# Side-chain requirements at a minibinder–thioredoxin interface

## The binding surface

The starting design is a 66-residue minibinder that rests an extended loop and its second helix against thioredoxin from Eubacteriales.

Target sequence: MKAMEINREQFEQMVNGEKAVLIDFWAPWCGYCRRLGPAYEKIAEEYNGGGLLTVGKVNIDEEKELAEKEKIEVIPTLVLYKNGTAVDSIVAPESKAMIEAFIEQALKK

Starting design: NPNRNFRPVFVVTPEDKDLSEAEVEARYNRILAAFKKGGHVFSEEEEKDMRRQFFDAIEEVRKEYQ

In the binder's loop, V9 and V11 form backbone-to-backbone hydrogen bonds with target I75 and E73. From helix 2, R27 and R30 make salt bridges to target E73, while I31, A34 and F35 cover the nonpolar patch around target V74 and V91. Binder K37 pairs with target D88, and H40, just past the helix, hydrogen-bonds to target E94 and the backbone of A92.

All structures and outcomes here come from a structural model and remain plausible but untested predictions. Each design is compared with the current lead, initially the starting design, and edits always refer to the binder.

## The surface around target E73 to I75

The first design combines E15M, I31W and A34R. E15, in helix 1, has no persistent contact, whereas I31 lies against target E73 and V74, and A34 against V91. The design ranks far worse, and the model cannot place it reliably. Tryptophan may be too bulky here, although its effect cannot be separated from the others.

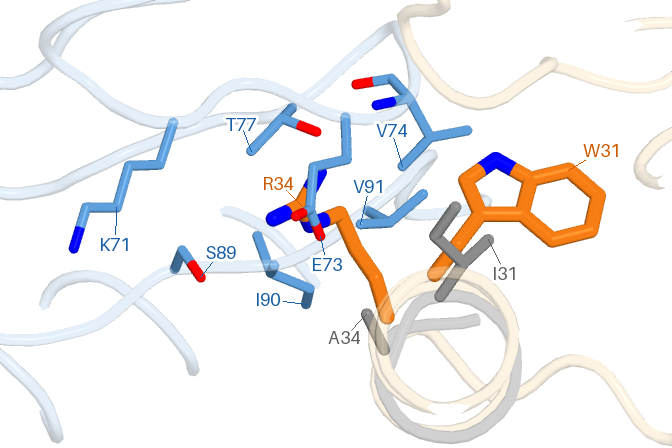
A34R and I31W are overlaid on the lead's pose near target E73, V74 and V91, with old side chains gray, new ones orange and target residues blue. These views use one predicted model apiece and draw its polar contacts as dashes; only those that persist from model to model count as bonds in the text.

N3S and R7K alter two loop residues with no lasting hold on the target. The ranking is essentially unchanged, and the lead is retained. S3 remains free and K7 only grazes target Y32, which probably explains the indifference.

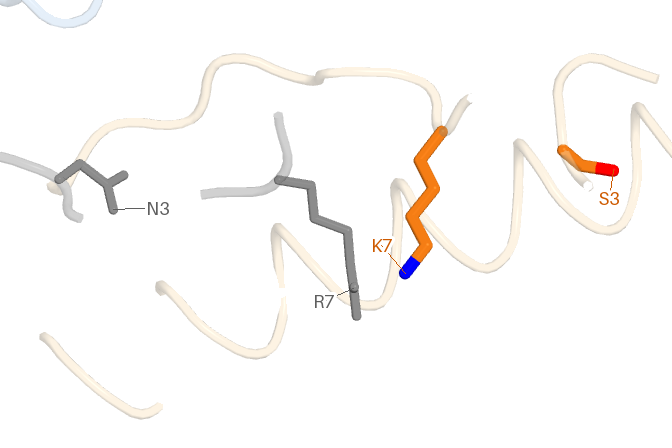
R7K and N3S are shown with the old binder overlaid on the new pose and no target residue near enough to draw.

Next come F6I, F10D and R27E. In the loop, F6 has no stable partner and F10 brushes target E73 and V74, while R27 bridges to E73. The edits are predicted to impair binding severely, leaving no dependable pose. Repulsion between the two new carboxylates and target E73 is a plausible cause.

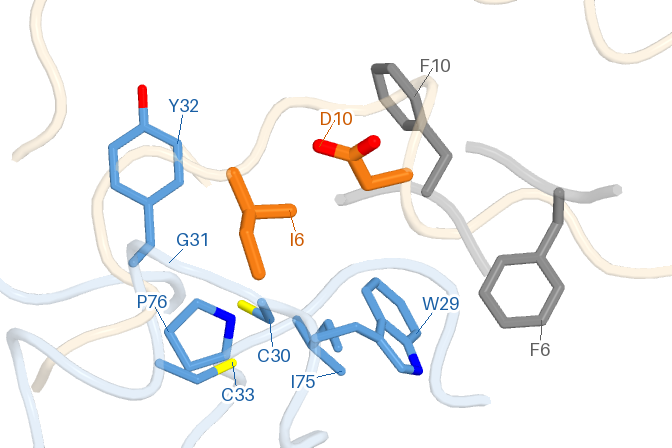
F6I and F10D are overlaid on the lead's pose beside target W29, Y32 and I75.

V11M replaces a valine lying along target I72, E73 and V74, and F35A removes a ring covering V74, V91 and A92. This design ranks worse. M11 keeps the backbone bond and reaches target I60 and I75, but A35 scarcely meets V91. The lost aromatic packing probably outweighs anything methionine adds.

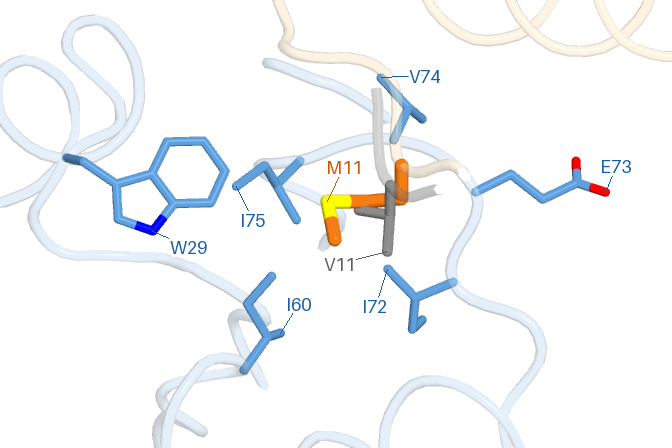
V11M is shown among target I60, I72, E73, V74 and I75.

V9I enlarges the residue whose backbone pairs with target I75, and E15R reverses an unengaged charge. The pair is predicted to be tolerated, ranking about level, and is not adopted. I9 adds packing against target W29, C30 and I75, and R15 forms a salt bridge with E68. The contacts do not explain the lack of gain.

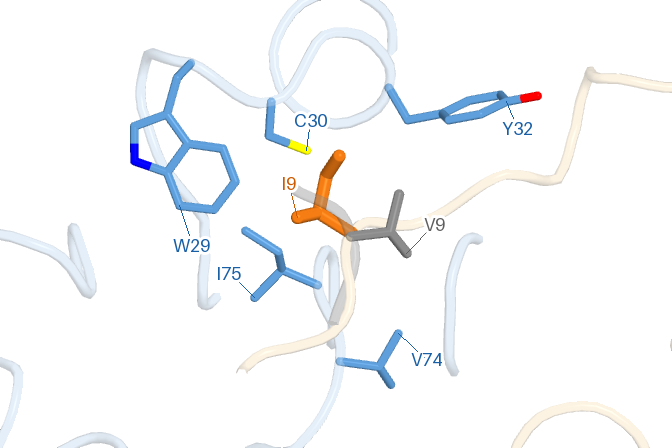
V9I is shown beside target W29, C30 and I75.

V9L changes the same loop position, together with R30S, at a salt bridge to target E73, and F35Y, over V74, V91 and A92. The design ranks worse, and its placement is uncertain. Losing a charge pair or putting a hydroxyl on a nonpolar patch could be responsible, as could leucine's different branching.

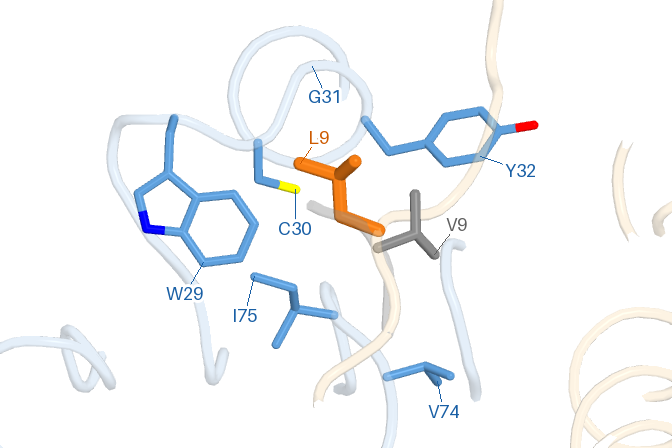
V9L is shown near target W29, Y32 and I75.

## The flanks at target W29 to Y32 and I90 to V91

Another design carries N5D, V9T and G38A. Loop residue N5 has no regular contact, V9 bonds to target I75, and G38, in helix 2, skims I90 through E94 and M98. The combination is predicted to improve binding greatly and becomes the current lead. T9 keeps the backbone bond and rests against target Y32, which also gains a hydrogen bond from binder R4 and a glancing contact from D5. A38 settles on target I90, while binder T13 leaves E68. Alanine may steady the helix and fill a small gap, and threonine suits an extended backbone, but no single edit can be credited.

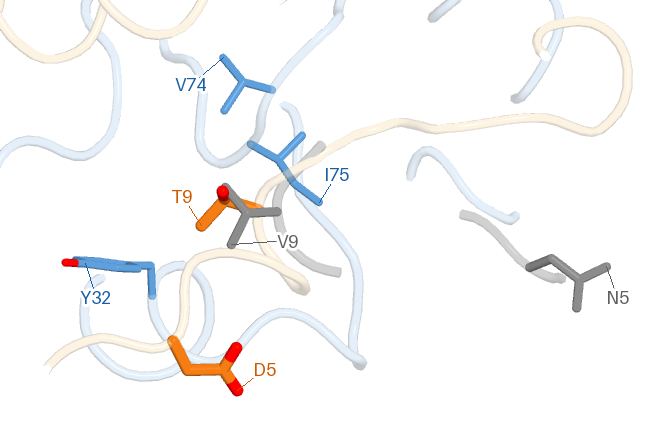
V9T and N5D are shown with target Y32, V74 and I75.

T9I, A38L and H40N change the residues that meet target Y32 and I75, I90, and A92 and E94, respectively. The result ranks far worse, with no reliable bound arrangement. Since isoleucine at position 9 is tolerated in an earlier design, crowding by L38 or loss of the histidine seems the likelier cause.

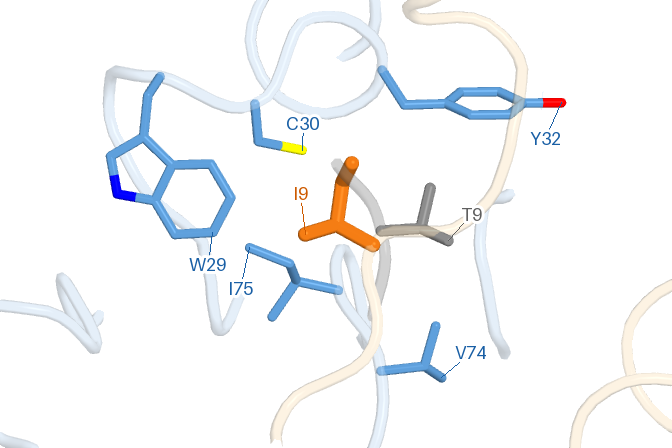
T9I is shown near target W29, Y32 and I75.

P8M, A34L and A38V enlarge the residues resting on target W29, V91 and I90, respectively. They are predicted to be highly damaging. L34 and V38 keep their partners, but M8 leaves W29 and only brushes I75. Binder T9 shifts from target Y32 to W29, R4 loses Y32, and K37 loses its bridge to D88. The extra bulk may nudge the binder out of position.

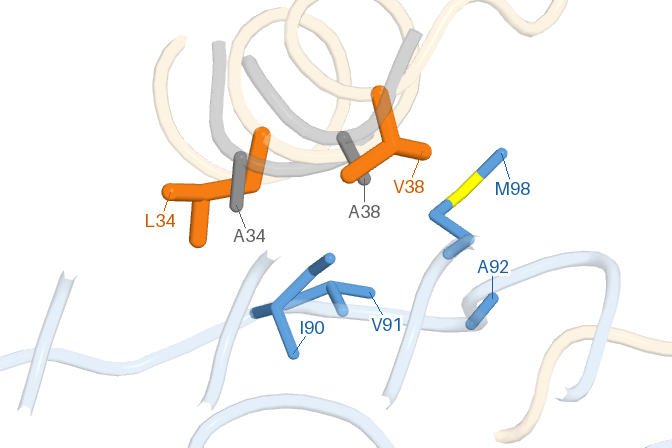
A38V and A34L are shown against target I90, V91, A92 and M98.

F6K replaces a ring in faint contact with target Y32, and R27Q neutralizes a partner of E73. The design ranks far worse. Q27 still lies against E73, without the salt bridge, and K6 grazes target Y32 and R35. Binder D5 and P8 gain contacts, but R4 and T9 release Y32, and K37 loses its bond to target S89. Both designs lacking R27 fare badly, suggesting that its charge matters, although both also replace F6.

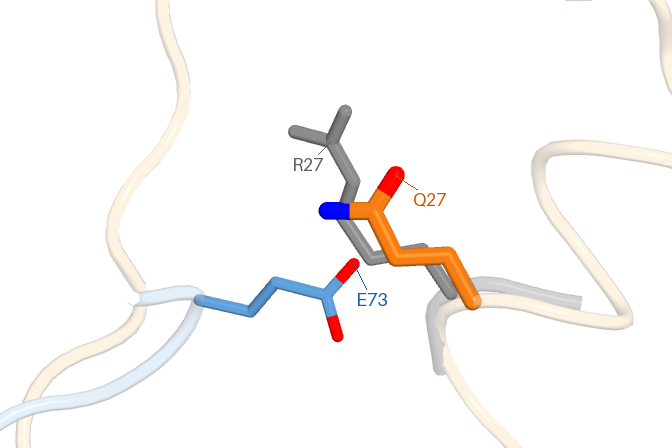
R27Q is shown beside target E73.

P8D and A34K introduce charges where proline meets target W29 and alanine meets V91. The pair is predicted to be advantageous and is carried forward. D8 lies against target W29 and C30 and hydrogen-bonds to the backbone of G31, while K34 retains V91 and bridges to E73. Aspartate probably suits an exposed backbone amide, and lysine can offer both nonpolar packing and a charged tip.

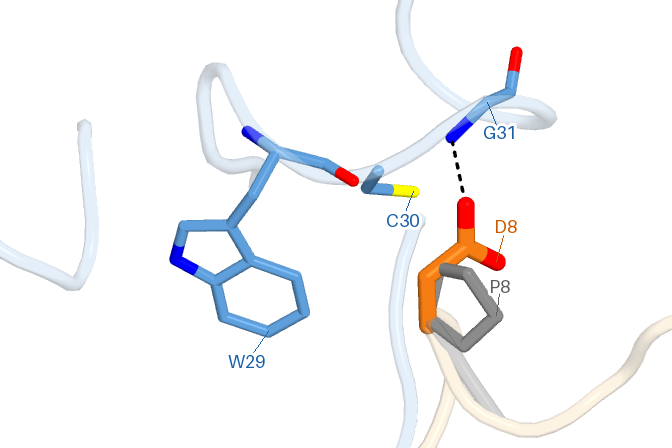
P8D is shown with target W29, C30 and G31.

## The periphery and the loop facing target G31

V12L, in the loop, and E46G and E64K, in helix 3, affect residues with no sustained target contact. This design ranks better and becomes the current lead. None of the new residues engages the target, and binder R4 loses its bond to Y32, so contacts do not explain the gain. A less negative binder might better suit this acidic site.

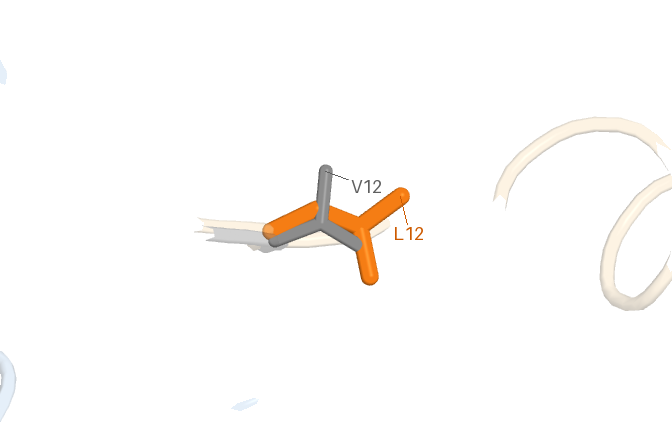
V12L is shown with no target residue within drawing range.

D8F replaces the aspartate at target W29, C30 and G31, and A38L enlarges the alanine on I90. The edits are predicted to impair binding strongly, and no convincing pose emerges. Phenylalanine's side chain cannot replace the hydrogen bond, and another setback with a larger residue at position 38 suggests limited room there.

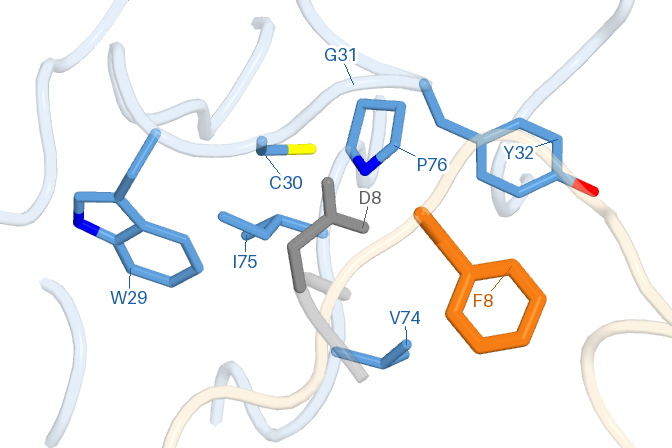
D8F is overlaid on the lead's pose near target W29, C30, G31 and Y32.

## Target A92, E94 and the neighboring surface

R4G and F6S shorten two residues at target Y32, the first touching it lightly and the second packed against it. They accompany H40F, where histidine bonds to the target A92 backbone and leans on E94. The design ranks worse. G4 and S6 disengage, while F40 contacts A92 and E94 without the hydrogen bond. Losses at either site could account for the decline.

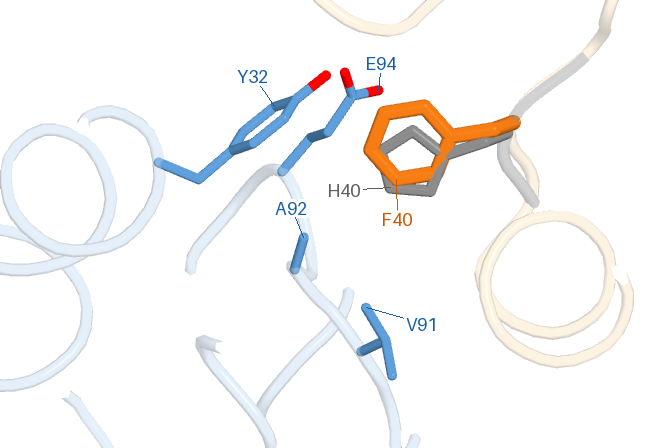
H40F is shown with target Y32, V91, A92 and E94.

R30K modifies a partner of target E73, A33K an unengaged helix 2 position, and H40P the residue at A92 and E94. Together they are predicted to be very damaging. K30 preserves the salt bridge and K33 stays free, but P40 loses hold of the target. Binder V11 and I31 also slip from target I72 and E73, respectively. Proline, which cannot donate a hydrogen bond, is the likeliest cause.

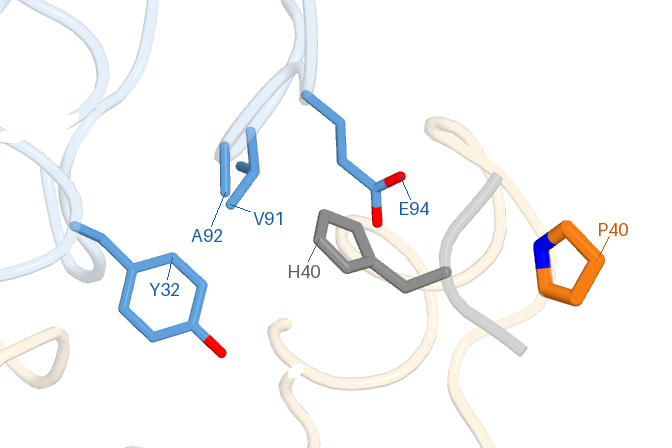
H40P is shown near target A92 and E94.

D8E lengthens the acid at target W29, C30 and G31, while H40L replaces the histidine at A92 and E94. This design ranks worse. E8 keeps the G31 bond but loses the adjacent packing, and L40 finds no stable partner. Both side-chain length at position 8 and polarity at position 40 may matter.

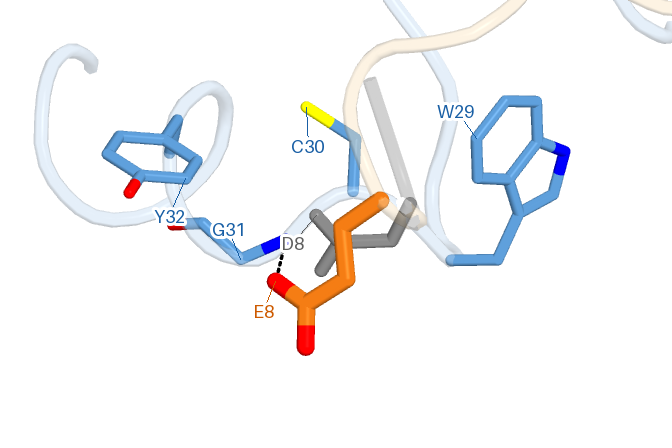
D8E is shown beside target W29, C30, G31 and Y32.

R30K, I31Y and F35I remodel helix 2, where R30 bridges to target E73, I31 covers E73 and V74, and F35 covers V74 and V91. The design ranks far worse. K30 keeps its bridge, but Y31 retains only V74, and I35 hardly reaches V91 and A92. Binder V11 loses target I72, although T9 and H40 gain contacts. As with F35A, poorer coverage of the nonpolar patch is a likely reason.

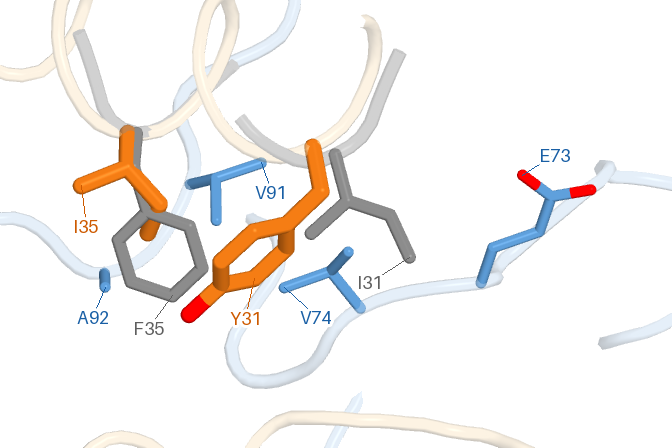
F35I and I31Y are shown against target E73, V74, V91 and A92.

F10W enlarges a ring that skims target W29 and E73, and H40I replaces the histidine at A92 and E94. The pair is predicted to impair binding markedly. W10 remains marginal, I40 disengages, and binder D8 loses its packing against W29. The larger ring apparently offers little to offset the missing histidine.

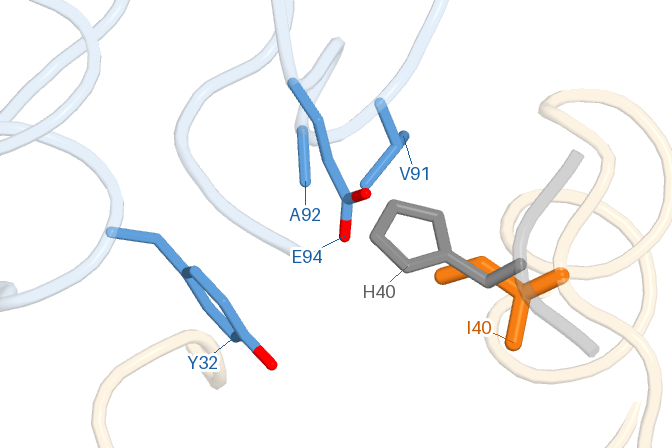
H40I is shown near target Y32, V91, A92 and E94.

## The assembled interface

The best design overall carries N5D, P8D, V9T, V12L, A34K, G38A, E46G and E64K. It ranks far better than the start, and its interface is modelled with confidence.

Final design: NPNRDFRDTFVLTPEDKDLSEAEVEARYNRILAKFKKAGHVFSEEGEKDMRRQFFDAIEEVRKKYQ

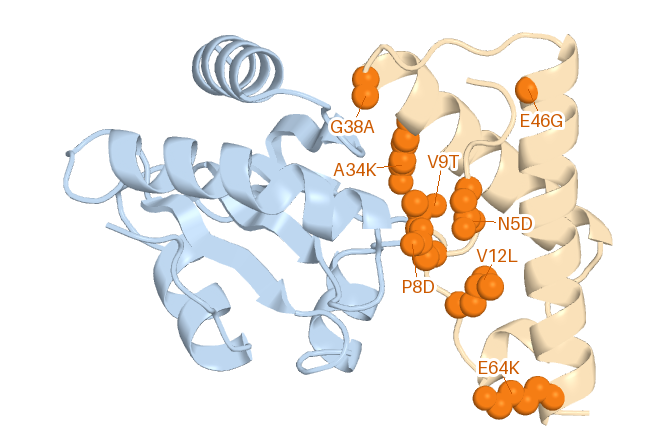
The final complex shows the target in pale blue and the binder in pale orange, with side chains that differ from the start as orange spheres.

The predictions favor a loop whose backbone pairs with target I75 and E73 through binder positions 9 and 11, here threonine and valine. Nearby, they favor a short acid at position 8 for target G31, with F6 and T9 against target Y32. On helix 2, they favor positive charges at positions 27 and 30 for target E73, and I31 and aromatic F35 over the V74–V91 patch. Binder K37 pairs with target D88, and K34 rests on V91, though its bridge to E73 is absent from the final model. Alanine appears to suit position 38 against target I90, and histidine position 40, where it bonds to the A92 backbone.

Because the edits come in groups, these individual preferences are inferences. The predictions nevertheless argue against adding acids near target E73, enlarging binder position 31, going beyond alanine at 38, and replacing R27, F35 or H40.